The target was the bacterial XisI protein.

Target sequence: MDKLEQYRGYIQQLLTEYAQPSSANSEIEKQFISDLVHDHYQLVYVGWKNRRRTYGCVLHLDIKDNKIWIQHDGTEIGIADELVKLGVPKADIVLAFHEPLVRQYTGFAVG

Starting binder: SEEEERERRYAEHMAGLHAFAYLLGMRAFEDPDAAEVLRRVEELIREAQERFDATPAFERARQLAREHGLEEVWERAQEMARR

All structures and outcomes here were computed rather than measured, so every statement about binding is a prediction from a modelled interface.

## Candidate 1: M14Q

The binder substitution M14Q left predicted binding about the same. In helix 1, methionine and glutamine both rested against target V102, suggesting that this contact could accept a polar side chain of similar length. The starting design remained the baseline.

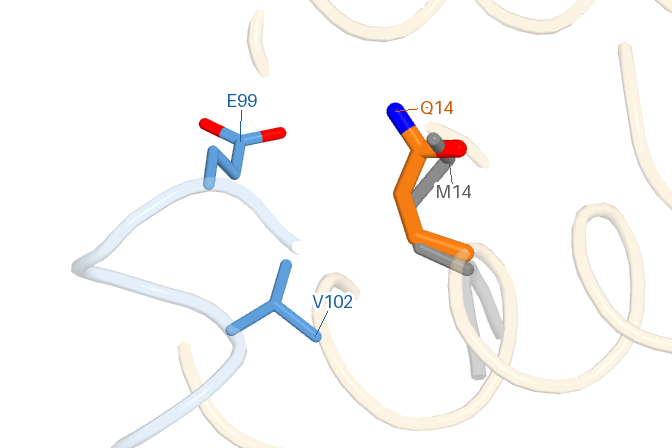
M14Q near target E99 and V102, with the old side chain gray, the new one orange and target residues blue. The close-ups each come from a single predicted structure, whose polar contacts are dashed; the text follows the consensus of the predictions, so the two can differ.

## Candidate 2: A15I

A15I, also in helix 1, produced a large predicted gain. Alanine had only grazed target H98, whereas isoleucine reached target V102, Y105 and T106. The larger hydrophobic side chain probably filled space that alanine had left open. Binder F29 lost its contact with target T54, and binder R76 its salt bridge to target E76, but the new packing apparently outweighed both. A15I was carried forward.

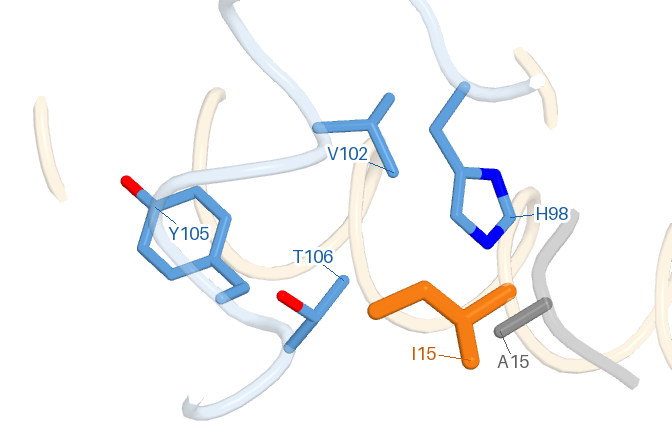
A15I beside target H98, V102, Y105 and T106.

## Candidate 3: Y22D

With Y22D, the modelled interaction was essentially unchanged. The helix 1 tyrosine had lain against target T75 and hydrogen-bonded to its backbone, while aspartate only brushed target D73. New contacts from binder L23 to target E76 and from binder F29 to target T54 may have compensated. The baseline kept Y22.

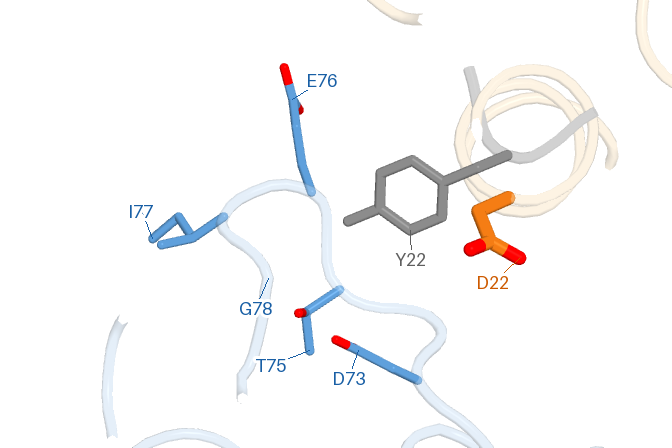
Y22D with target D73 and the loop from T75 to G78.

## Candidate 4: Q49D

The Q49D candidate was predicted to bind far more weakly. Glutamine in helix 2 had made only marginal contact with target E99, and the variant could not be placed reliably on the target. Repulsion between aspartate and E99 was a possible cause, but so slight a contact did not explain the size of the loss. Q49 stayed.

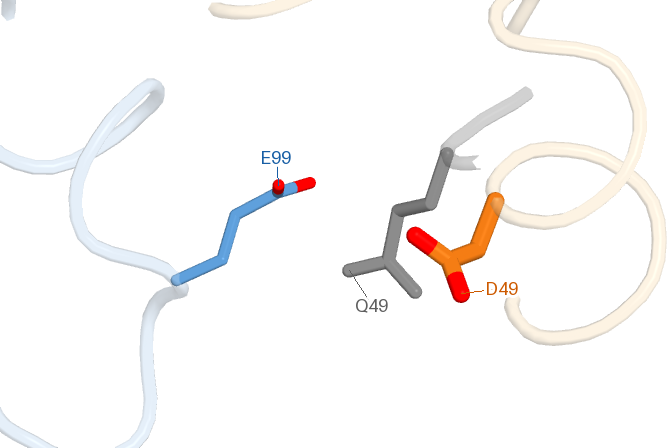
Q49D shown with target E99.

## Candidate 5: A11L

A11L underperformed the baseline in silico by a wide margin. The helix 1 alanine had nestled against target V102 and Y105, and with leucine no dependable binding arrangement emerged. The likely reason was that the helix sat too close to the target here to admit a bulky side chain. Alanine was retained.

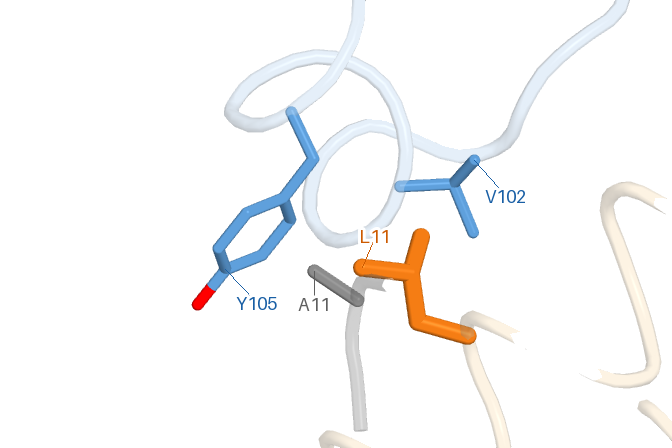
A11L next to target V102 and Y105.

## Candidate 6: E7I, H18L and F29Q

Together, the helix 1 substitutions E7I, H18L and F29Q were predicted to weaken binding. Isoleucine kept glutamate's packing against target L101 and Y105 but could not make its hydrogen bond to Y105. Leucine met target H98 as histidine had, and neither residue at position 29 held a steady contact.

Elsewhere, binder Y10, M14 and I15 lost contact with target L101, V102 and T106, respectively, although binder R76 regained its salt bridge to target E76. Looser packing along the helix may have caused the loss, but no single substitution could be blamed. None was kept.

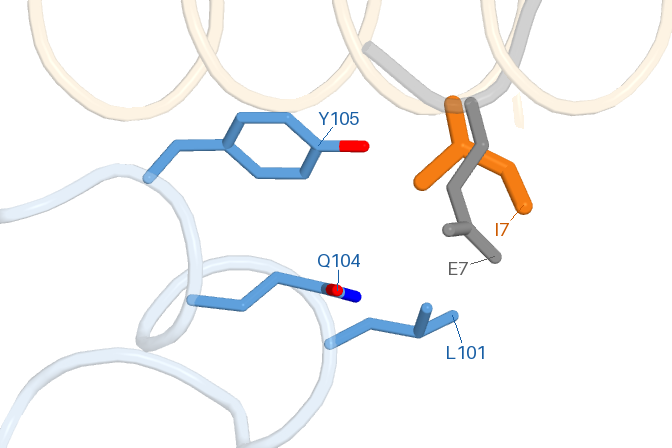
E7I with target L101, Q104 and Y105.

## Candidate 7: M80R

The modelled interaction got stronger with M80R in helix 4. Methionine had made no consistent contact. Arginine formed a salt bridge with target D73, hydrogen-bonded to the backbone of target T75 and leaned on target I77. Its reach and positive charge appeared to suit this acidic region.

Binder Y22 exchanged its hydrogen bond to target T75 for packing against target H72 and F97. Binder L23 also met target E76, while binder M14 left target V102. M80R joined A15I in the baseline.

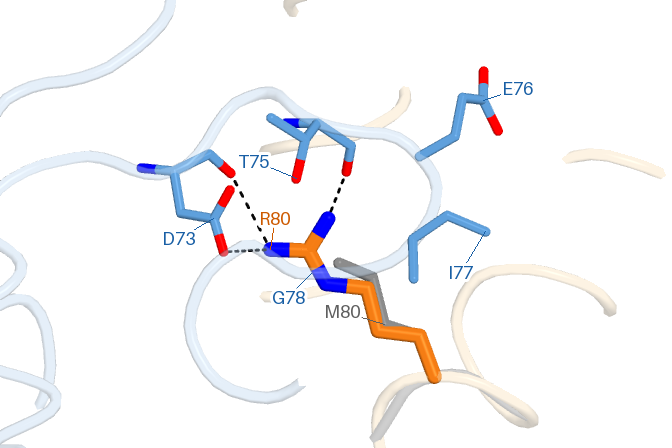
M80R near target D73, T75 and I77, with the old binder laid onto the new pose.

## Candidate 8: E30D

E30D made no appreciable difference in silico. Both acidic side chains formed a salt bridge from helix 1 to target K49, so the pairing seemed to tolerate the shorter reach. The baseline retained E30.

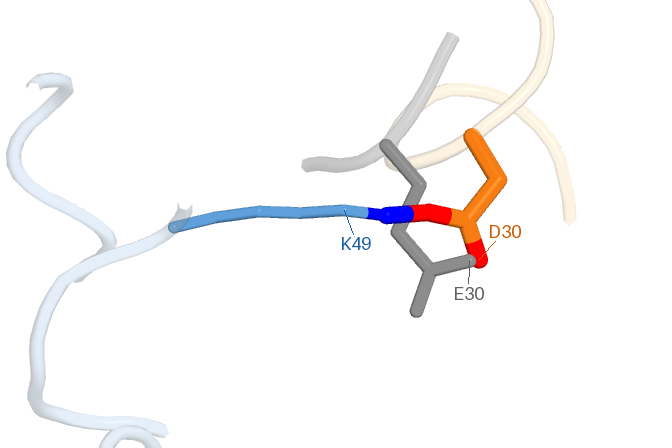
E30D alongside target K49.

## Candidate 9: L23A

L23A was predicted to strengthen binding. The helix 1 leucine had pressed against target E76, which alanine scarcely reached. Binder M26 moved from target G74 and T75 to target V58, binder M14 recovered its contact with target V102, and binder R83 lost a hydrogen bond to the backbone of target I77. Removing hydrophobic bulk beside a charged residue may have let the helix settle better, though the contacts gave no clear explanation. L23A entered the baseline.

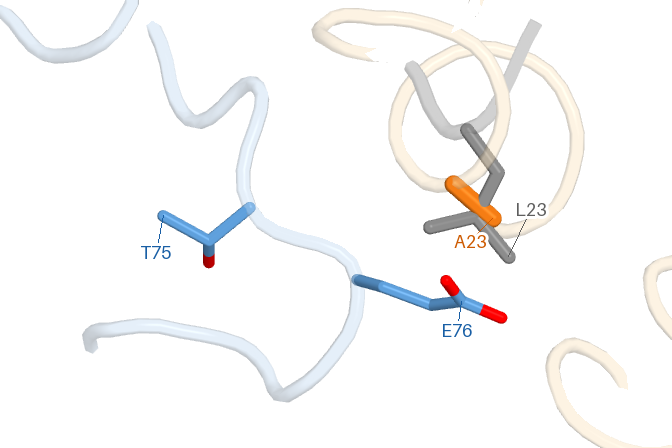
L23A beside target T75 and E76.

## Candidate 10: Y10F

Y10F brought a predicted loss. Phenylalanine preserved the ring's packing from helix 1 against target L101 and V102, but the hydrogen bond and packing with target E99 disappeared. Because the two residues differ only by a hydroxyl, the result pointed to that group's bond with E99 as a useful anchor. Tyrosine stayed.

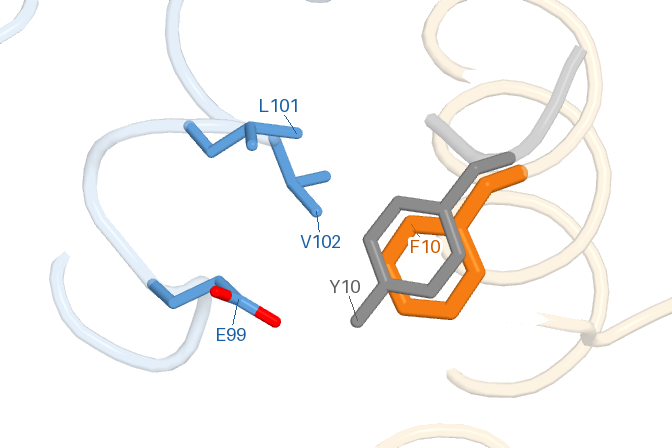
Y10F among target E99, L101 and V102.

## Candidate 11: F29I

The F29I candidate performed on a par with the baseline in silico. By now, this helix 1 phenylalanine lay across target Y45, T54 and G56, of which isoleucine reached only Y45. Packing between binder M14 and target V102, and between binder E30 and target K49, also lapsed. The contacts did not show why this cost so little. F29 was kept.

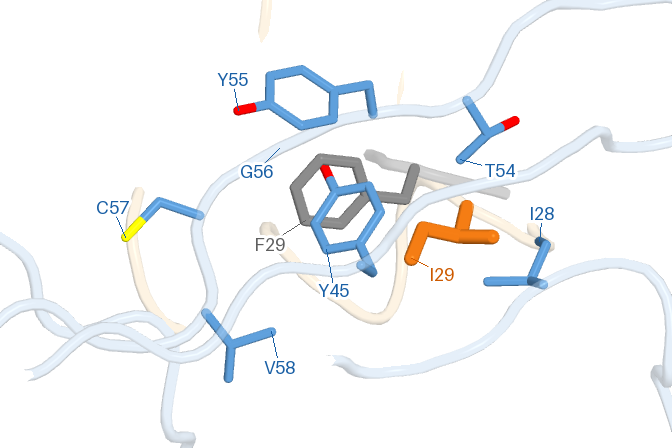
F29I with target I28, Y45 and the strand from T54 to V58.

## Candidate 12: E7Y

Predicted binding held steady with E7Y. Tyrosine only skimmed target L101 and Y105, giving up glutamate's packing against both and its hydrogen bond to Y105. Farther along helix 1, binder M26 gained target Y18 and T75, while binder E30 stopped packing against target K49. The hydrogen bond at position 7 therefore looked dispensable, or at least easy to offset. E7Y was not adopted.

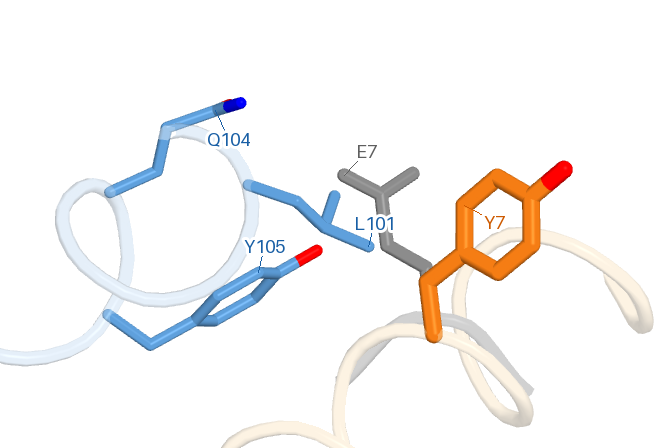
E7Y near target L101, Q104 and Y105.

## Candidate 13: R80K

R80K had a neutral predicted effect. In the current baseline, arginine hydrogen-bonded to the backbone of target E76. Lysine bonded to the backbone of target I77 instead, and both rested on I77. Binder E30 traded packing against target K49 for a backbone hydrogen bond with it. Either long, positive side chain appeared to serve at position 80, and arginine remained.

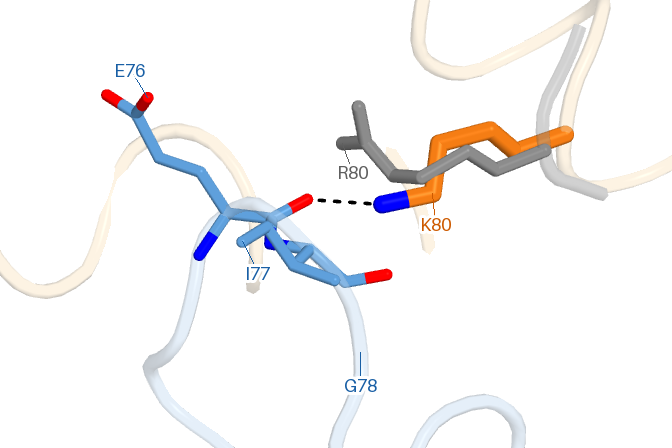
R80K beside target E76, I77 and G78.

## Candidate 14: A11K

A large predicted loss followed A11K. Where alanine had fitted against target V102 and Y105, lysine left the binder without a trustworthy placement. As both hydrophobic leucine and charged lysine had fared badly here, size was the likeliest shared problem. The baseline was unchanged.

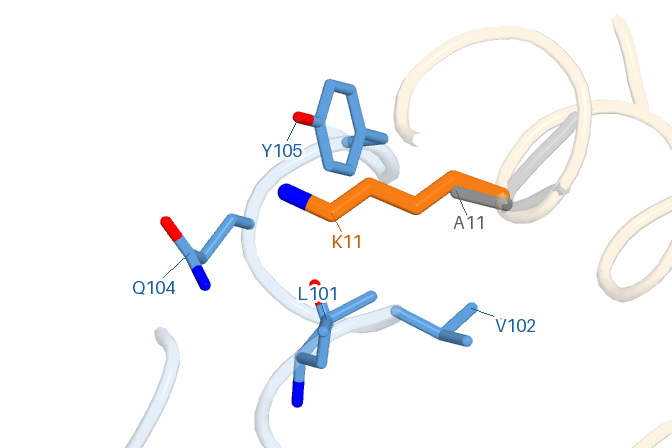
A11K near target L101, V102, Q104 and Y105, with the variant laid onto the earlier design's pose.

## Candidate 15: V73A

V73A left the modelled interaction about as strong as before. Neither valine nor alanine at this helix 4 position engaged the target consistently, which fitted the lack of effect. The binder kept V73.

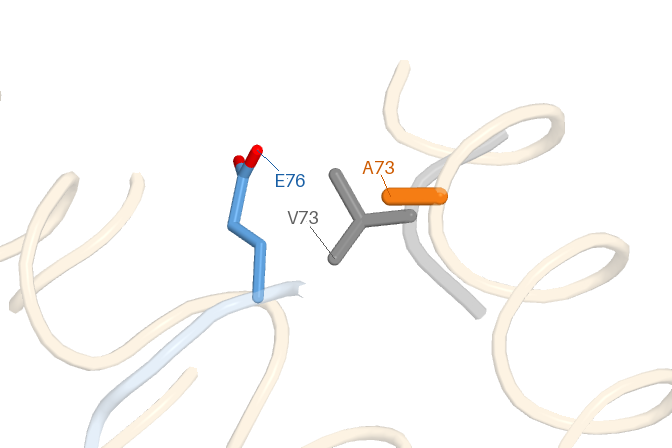
V73A shown with target E76.

## Candidate 16: R80W

With R80W, the modelled interaction became much weaker. Arginine's hydrogen bond to the backbone of target E76 and its packing against target I77 gave way to glancing contacts with target I77 and D81. Binder Y10 also lost target V102. The rigid, neutral ring probably could not replace the flexible reach and charge shared by arginine and lysine. R80 was retained.

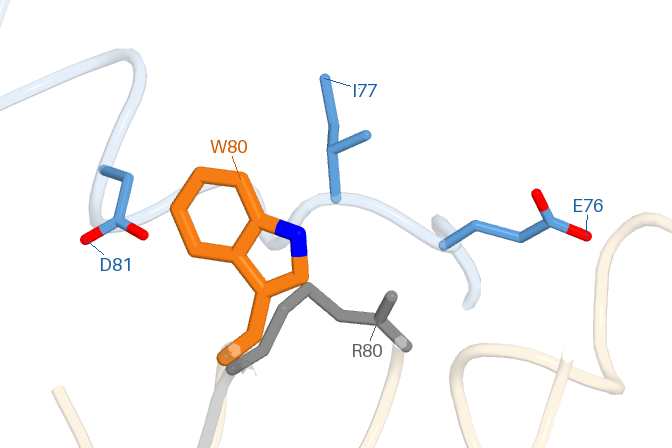
R80W with target E76, I77 and D81.

## Candidate 17: I15L, Y22S and F52L

The candidate combining I15L, Y22S and F52L was predicted to bind more tightly and became the baseline. Leucine at position 15 kept target V102 and exchanged target Y105 and T106 for H98. Serine replaced tyrosine's packing against target H72, D73 and F97 with hydrogen bonds to the backbone of target D73 and T75. In a binder loop, F52 had touched target L101, whereas leucine found no steady partner.

Binder A23 gained target E76 and binder M26 gained target Y18 and T75, while binder E30 lost its packing against target K49. The small serine may have let helix 1 approach the target loop more closely, but the three substitutions were not tested separately.

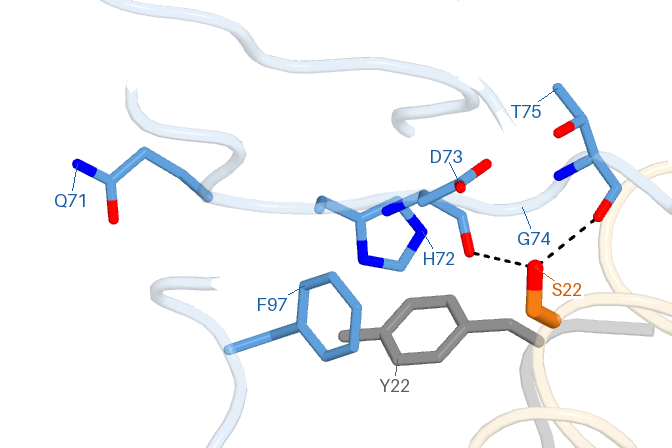
Y22S with target Q71 through T75 and F97.

## The resulting design

Candidate 17 was the best overall and far outperformed the starting binder in silico. It differed from the start by A15L, Y22S, L23A, F52L and M80R, and its interface was modelled with confidence.

Final binder: SEEEERERRYAEHMLGLHAFASALGMRAFEDPDAAEVLRRVEELIREAQERLDATPAFERARQLAREHGLEEVWERAQERARR

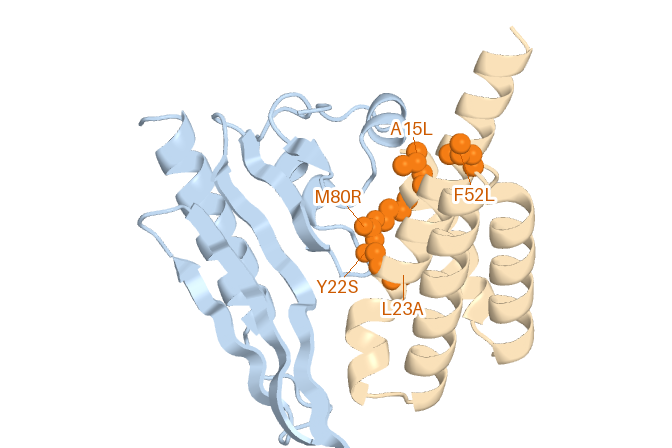
The final complex, with the target pale blue, the binder pale orange and side chains that differ from the start as orange spheres.

## What the predictions favored

Against the target surface from H98 to T106, the predictions favored a small alanine at binder position 11 and a larger aliphatic residue at 15. Isoleucine at 15 was supported on its own, and leucine only in combination. Position 10 did better as tyrosine, whose hydroxyl could bond to target E99.

Around target D73 to G78, they favored a long, positive side chain at binder position 80, either arginine or lysine, and alanine over leucine at 23. Serine at 22 bonded to the target backbone as part of the best combination. In the final model, binder R27 and R76 also paired with target E76, binder R83 paired with target D81, and binder M26 and F29 covered target Y45 and V58.

Binder positions 7, 14, 29, 30 and 73 tolerated the single substitutions tried. The predictions argued against bulk at 11, tryptophan at 80, aspartate at 49, removal of the hydroxyl at 10, and the combination of E7I, H18L and F29Q.